Scientist: The target is kynurenine formamidase from Lachnospiraceae: MKLYDISGEQFSAMDAPRHLMTEEGTAQTTLDRSLGICQVAELEGKVTREVLEEVMEEDCERLLIRGDAQITRDGADYLAEKKLVLLGVEQETVGNETSGNDVHQQLLKKGTVIVENLNLEKVTSGHYFLVAAPVKKKHQYGGPIRAVLIEN

The starting minibinder is: MKNRVYEIARKLLRFKFRSAFEAEKEELGIEEVDEEDEEELEALIDEAEDLILDLLEDYDSDDEEELEEFLEILLNRLVKFFAKYFASILN

Co-folded model of the target and the binder:
């Protein structure tokens, strides 16, 4: 078992949907999405629908992107169609200055937890168990997190 | 508080890992497991116990019930994550 601390030098931050709940209850919504198997992909530049269709495995529920990547609007549409549970990136935002706010809002509306400012320098493409937990209870819908990956 | 919760979680983790390993043996029709496979399972359990301690140091909560909920979700999903590995060991 190998542990990778992927929290950034600045605190990694999580933004989670406050009003999209599982039938199991509200108390576990953020933890239900932020603890589990994820796929790490190494991508640079524009992350379009075509790029995501090629790199995401069919059962991918949580995606972490290593690299200087910008999610395009059609990429965000694809992630919403897949009902992605969590998206993590190394940048401060999931889009660019022109489309970033729209991409961020679209993903949150569709129930995707967004994690930003990750440090994936020591992590290669593959599957890992993600633990992303708020530093304080009051941050369960937004704020600083501790993030680690577990490799078998 | 965290020390007591850790000890409860450690025992529960061992039980869940052992139960999942036994379930895979039954699924595959395996009656006997050699010493090497048992040693791999014990090594995995020991490493998982160290992980739980490390994560408890990271998770800042004053609420024992919230800590127990965090650990319950984590342990159940972590065991499932390693269940595919058990099948690999036994095959």
């Amino acid at each position: 078992m190998k542990l990778y601390d992927i929290s950034g030098e600045q605190f990694s931050a999580m933004d989670a949907p406050r009003h999209l709940m599982t039938e199991e209850g509200t108390a576990q919504t953020t933890l239900d999405r932020s603890l589990g198997i994820c796929q790490v992909a190494e991508l640079e530049g524009k992350v379009t629908r075509e790029v995501l269709e090629e790199v995401m495995e069919e059962d991918c529920e949580r995606l972490l992107i290593r690299g200087d990547a910008q999610i395009t609007r059609d990429g965000a549409d694809y992630l919403a169609e897949k009902k992605l549970v969590l998206l993590g990136v190394e940048q401060e935002t999931v889009g660019n200055e022109t489309s970033g706010n729209d991409v961020h809002q679209q993903l949150l509306k569709k129930g995707t937890v967004i994690v930003e400012n990750l440090n994936l320098e020591k992590v290669t493409s593959g599957h890992y168990f993600l633990v992303a937990a708020p530093v304080k209870k009051k941050h369960q819908y937004g704020g600083p997190i501790r993030a680690v990956l577990i490799e078998n | 508080m965290k020390n007591r919760v850790y000890e409860i979680a450690r025992k529960l983790l061992r039980f869940k890992f052992r139960s999942a390993f036994e379930a895979e043996k039954e699924e595959l029709g395996i009656e006997e497991v050699d010493e090497e496979d048992e040693e791999e399972l014990e090594a995995l359990i020991d490493e998982a116990e160290d992980l739980i301690l490390d994560l408890l140091e990271d998770y800042d909560s004053d609420d024992e019930e919230e800590l127990e909920e965090f650990l319950e979700i984590l342990l159940n999903r972590l065991v499932k994550f390693f269940a595919k590995y058990f099948a690999s060991i036994l095959n």

Colleague: However believable they seem, the structures and binding effects here are computed, not measured.

Scientist: What does Glu47Phe do, in the binder's second helix?

Colleague: Predicted affinity stays about level. Glu47 lies against the target's Met1 and hydrogen-bonds to its backbone. Phenylalanine trades that bond for added contact with target Leu3 and Ile150, perhaps an even exchange. The starting design remains the reference.

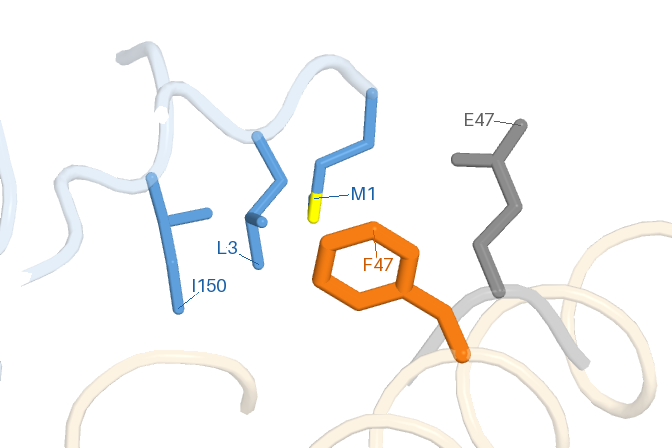
Glu47Phe beside target Met1, Leu3 and Ile150, with the old side chain gray, the new one orange and target residues blue. Throughout, dashed lines are the polar contacts of just the one model drawn; a bond that most other predictions lack is treated as absent in the text.

Scientist: And Arg77Ala, in the third helix?

Colleague: It is predicted to be harmless, though no improvement. Arginine forms a salt bridge with target Asp32, hydrogen-bonds to the backbone of Asp32 and Leu35, and touches Phe129. Alanine only touches Leu35. Removing a positive charge near the target's Arg62 may offset the losses.

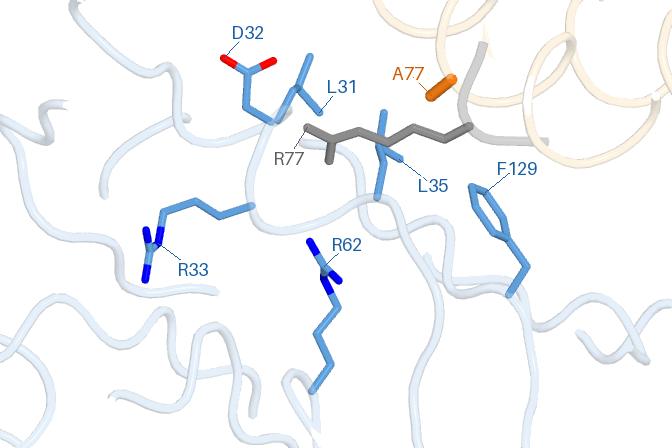
Arg77Ala with target Asp32, Leu35, Arg62 and Phe129.

Scientist: What about Leu78Pro, next door?

Colleague: It is expected to hurt badly. Leu78 rests on target Phe129, whereas the variant has no reliably modelled binding position. Proline lacks a backbone NH and probably disrupts the helix.

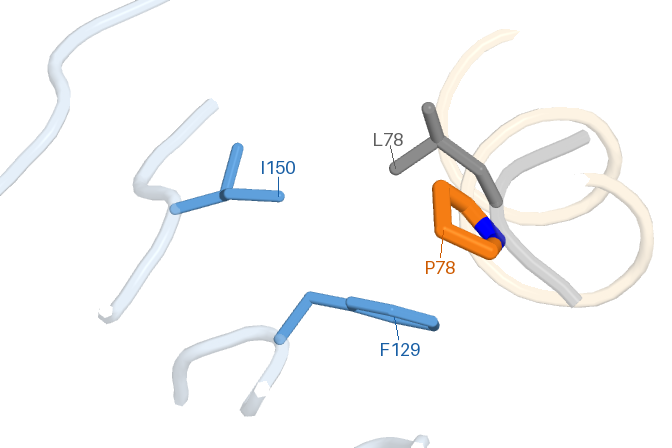
Leu78Pro, laid onto the reference pose, near target Phe129 and Ile150.

Scientist: How does Arg77Leu fare?

Colleague: It comes out far behind in the prediction, with no trustworthy placement on the target. Leucine cannot make arginine's polar bonds, but neither can alanine. Its branched bulk may fit poorly here, though that is only an inference.

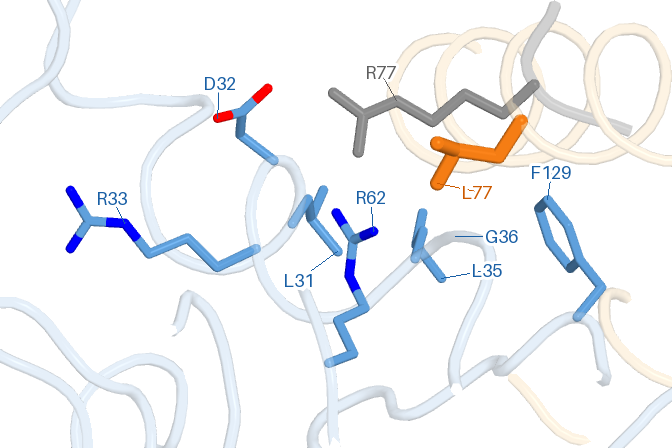
Arg77Leu, laid onto the reference pose, near target Asp32, Leu35, Arg62 and Phe129.

Scientist: And Leu44Ile, in the second helix?

Colleague: That is expected to be a weaker binder. Leucine sits against target Met1, which isoleucine only grazes. Branching closer to the backbone may shorten its reach and suit the helix less.

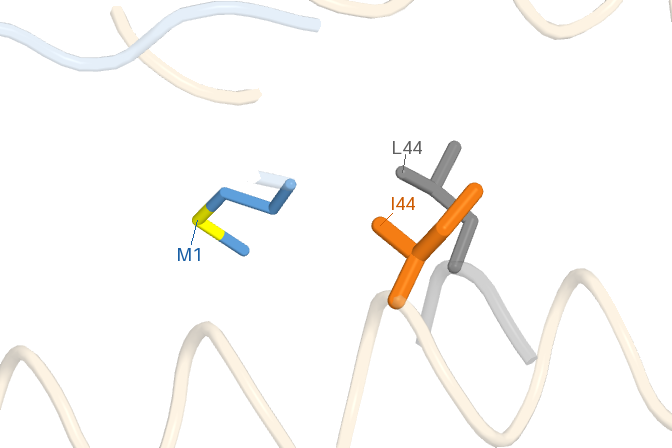
Leu44Ile beside target Met1.

Scientist: What happens with Leu51Tyr, along the same helix?

Colleague: The prediction hardly moves. Leucine contacts target Leu3 and Ile150; tyrosine keeps Leu3 and swaps Ile150 for Met1. This nonpolar patch seems to accept either shape, and the reference stays.

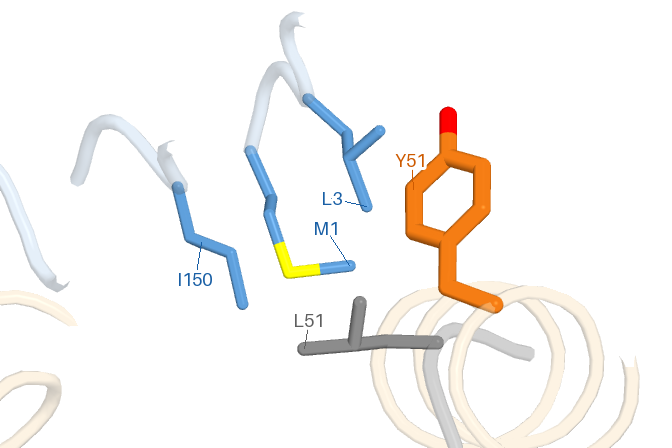
Leu51Tyr with target Met1, Leu3 and Ile150.

Scientist: And Phe81Ile, in the third helix?

Colleague: Predicted affinity falls. The ring spans target Ile37, Tyr128, Phe129, Ile150 and Asn152, while isoleucine reaches only Phe129. A smaller side chain apparently cannot cover this broad, largely hydrophobic surface.

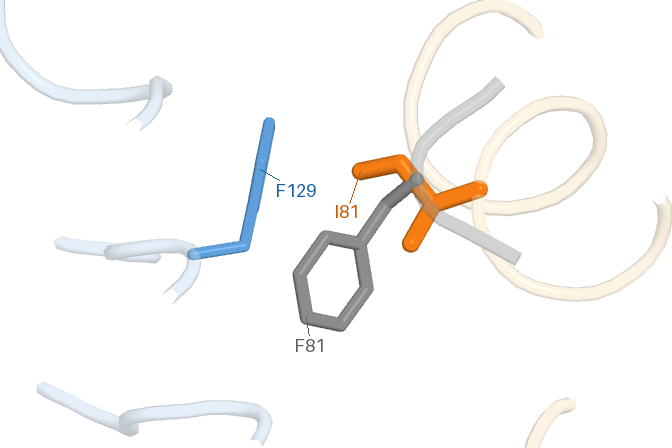
Phe81Ile near target Phe129, with the old binder laid onto the new pose.

Scientist: What does Asp58Glu do, in the second helix?

Colleague: It is expected to help greatly, and becomes the reference. Aspartate forms a salt bridge with target Arg146, yet the longer glutamate only brushes it. Elsewhere, binder Tyr59 gains target Leu31, and binder Glu69 gains a hydrogen bond to target Thr29, while other contacts lapse. The binder may settle differently, but the local contacts don't explain the gain.

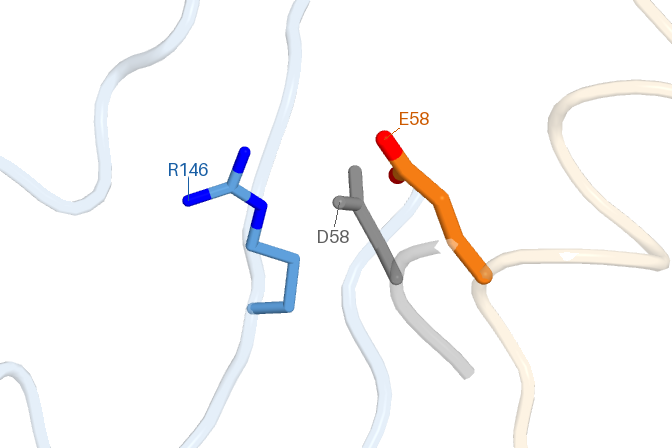
Asp58Glu beside target Arg146.

Scientist: And Asp60Ala, in the following loop?

Colleague: Predicted affinity drops sharply. Asp60 has no persistent target contact in the reference, and alanine just skims target Val135 and Lys136. However, binder Tyr59 loses target Leu31, and binder Asp63 loses its salt bridge to target Lys137. The aspartate may shape the loop or complement the nearby lysines.

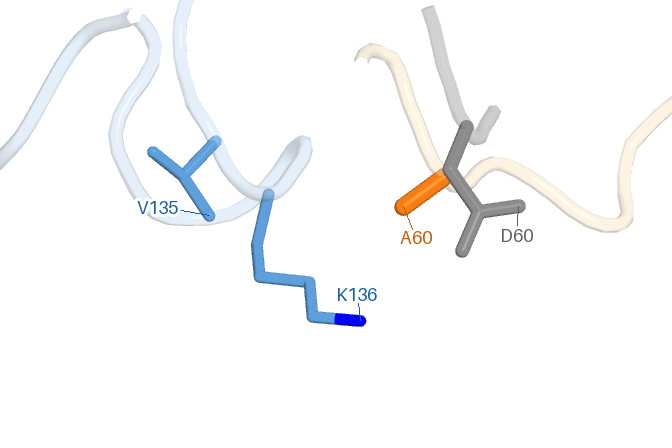
Asp60Ala near target Val135 and Lys136.

Scientist: How about Glu47Arg?

Colleague: It is predicted to be very harmful. Both side chains touch target Met1, but binder Leu51 loses Met1, and the Asp63 salt bridge disappears. Since phenylalanine is tolerated on the starting design, positive charge may be the problem, rather than loss of the acid.

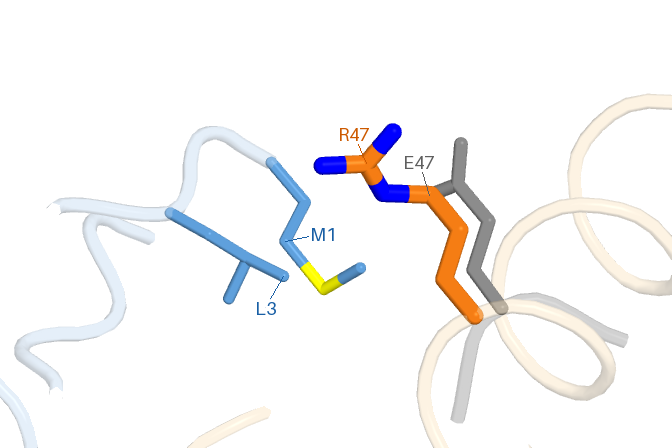
Glu47Arg near target Met1 and Leu3, with the old binder laid onto the new pose.

Scientist: And Phe82Met, in the third helix?

Colleague: This one comes out ahead in the prediction and is carried forward with Asp58Glu as the reference. Phenylalanine touches target Met1 and Ile150, methionine only Met1, but the backbone of binder Phe81 gains a hydrogen bond to target Asn152. The flexible side chain may let the helix seat better.

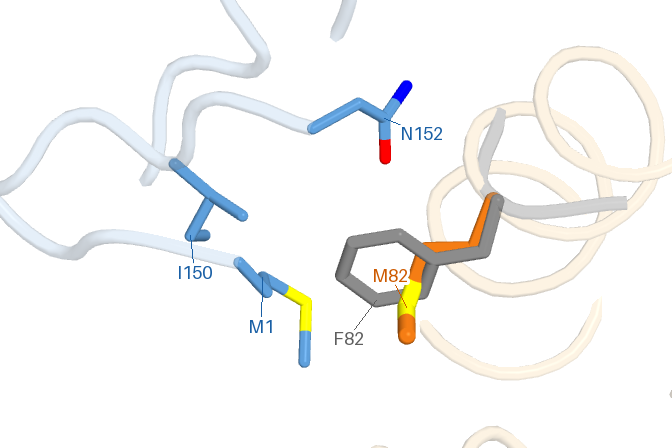
Phe82Met with target Met1, Ile150 and Asn152.

Scientist: What about Tyr85Gly, a turn further on?

Colleague: Predicted binding is much the same. Tyrosine leans on target Asn152, which glycine scarcely reaches, so that contact seems dispensable. The reference keeps tyrosine.

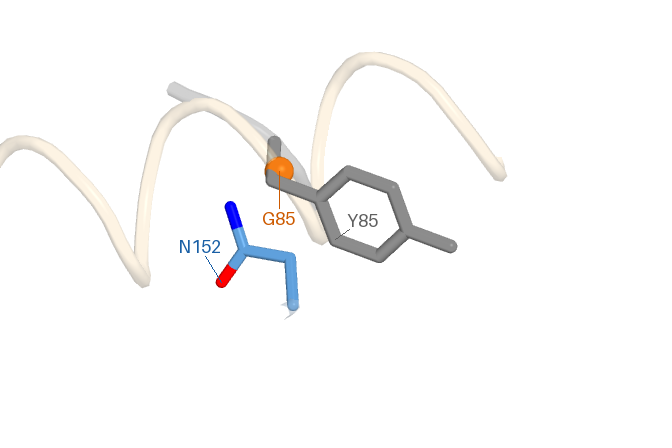
Tyr85Gly beside target Asn152.

Scientist: And Asn3Lys, in the first helix?

Colleague: It is expected to be neutral and is not kept. Neither side chain contacts the target consistently, so the added charge probably goes unfelt.

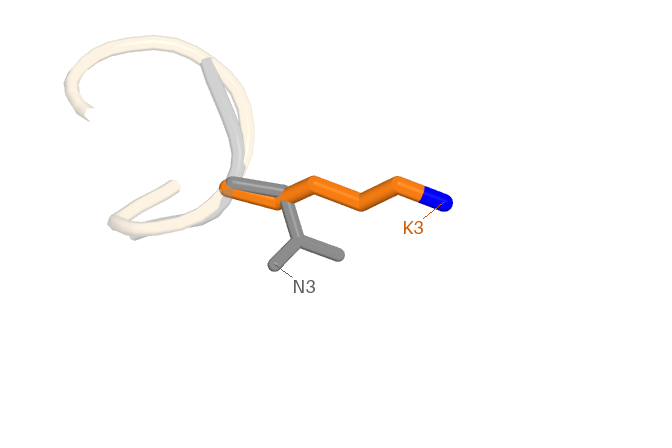
Asn3Lys, with no target residue close enough to draw.

Scientist: What does Arg77Lys do?

Colleague: The variant is expected to be a far weaker binder. Lysine still hydrogen-bonds to the backbone of target Asp32 and Leu35, but loses the Asp32 salt bridge while staying near Arg62. Binder Tyr59 also leaves target Leu31 and Ala133. Keeping the repulsion without the compensating bridge may be costly; alanine, on the starting design, sheds both.

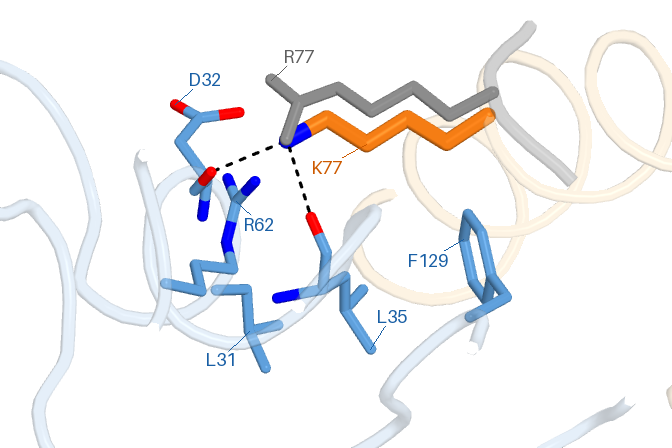
Arg77Lys with target Asp32, Leu35, Arg62 and Phe129.

Scientist: And Asp54Glu, in the second helix?

Colleague: The prediction shows no real change. Neither acid holds a steady target contact, so the extra length seems immaterial, and the reference stands.

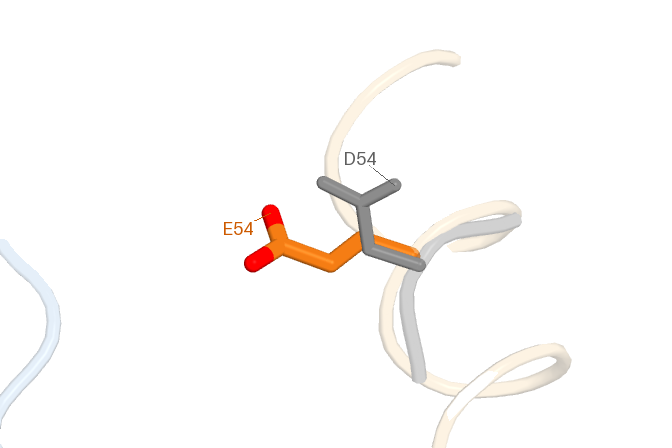
Asp54Glu, with no target residue near enough to show.

Scientist: Which design is best overall?

Colleague: Asp58Glu/Phe82Met, predicted to bind far better than the start, with a confidently modelled interface: MKNRVYEIARKLLRFKFRSAFEAEKEELGIEEVDEEDEEELEALIDEAEDLILDLLEEYDSDDEEELEEFLEILLNRLVKFMAKYFASILN

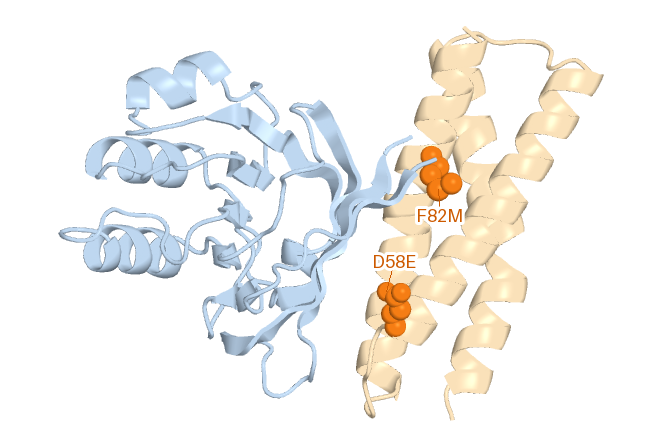
The final complex, target pale blue and binder pale orange, with the side chains of Asp58Glu/Phe82Met as orange spheres.

Scientist: So what does this target want?

Colleague: The predictions favor hydrophobic coverage bordered by charge pairs. On the binder, that means a broad ring at 81 and leucine at 78 against target Phe129, with leucine at 44, methionine at 82 and leucine or tyrosine at 51 toward target Met1. Binder Tyr59, Phe70 and Ile73 cover target Leu31 in the final model, though no trial replaces them.

That model also has salt bridges from binder Glu58, Asp60, Asp63 and Arg77 to target Arg146, Lys136, Lys137 and Asp32, respectively. Glutamate is preferred at 58 and aspartate at 60, while positions 3, 54 and 85 tolerate the replacements tried.

The predictions argue against proline at 78, isoleucine at 44 or 81, alanine at 60, arginine at 47, and leucine or lysine at 77.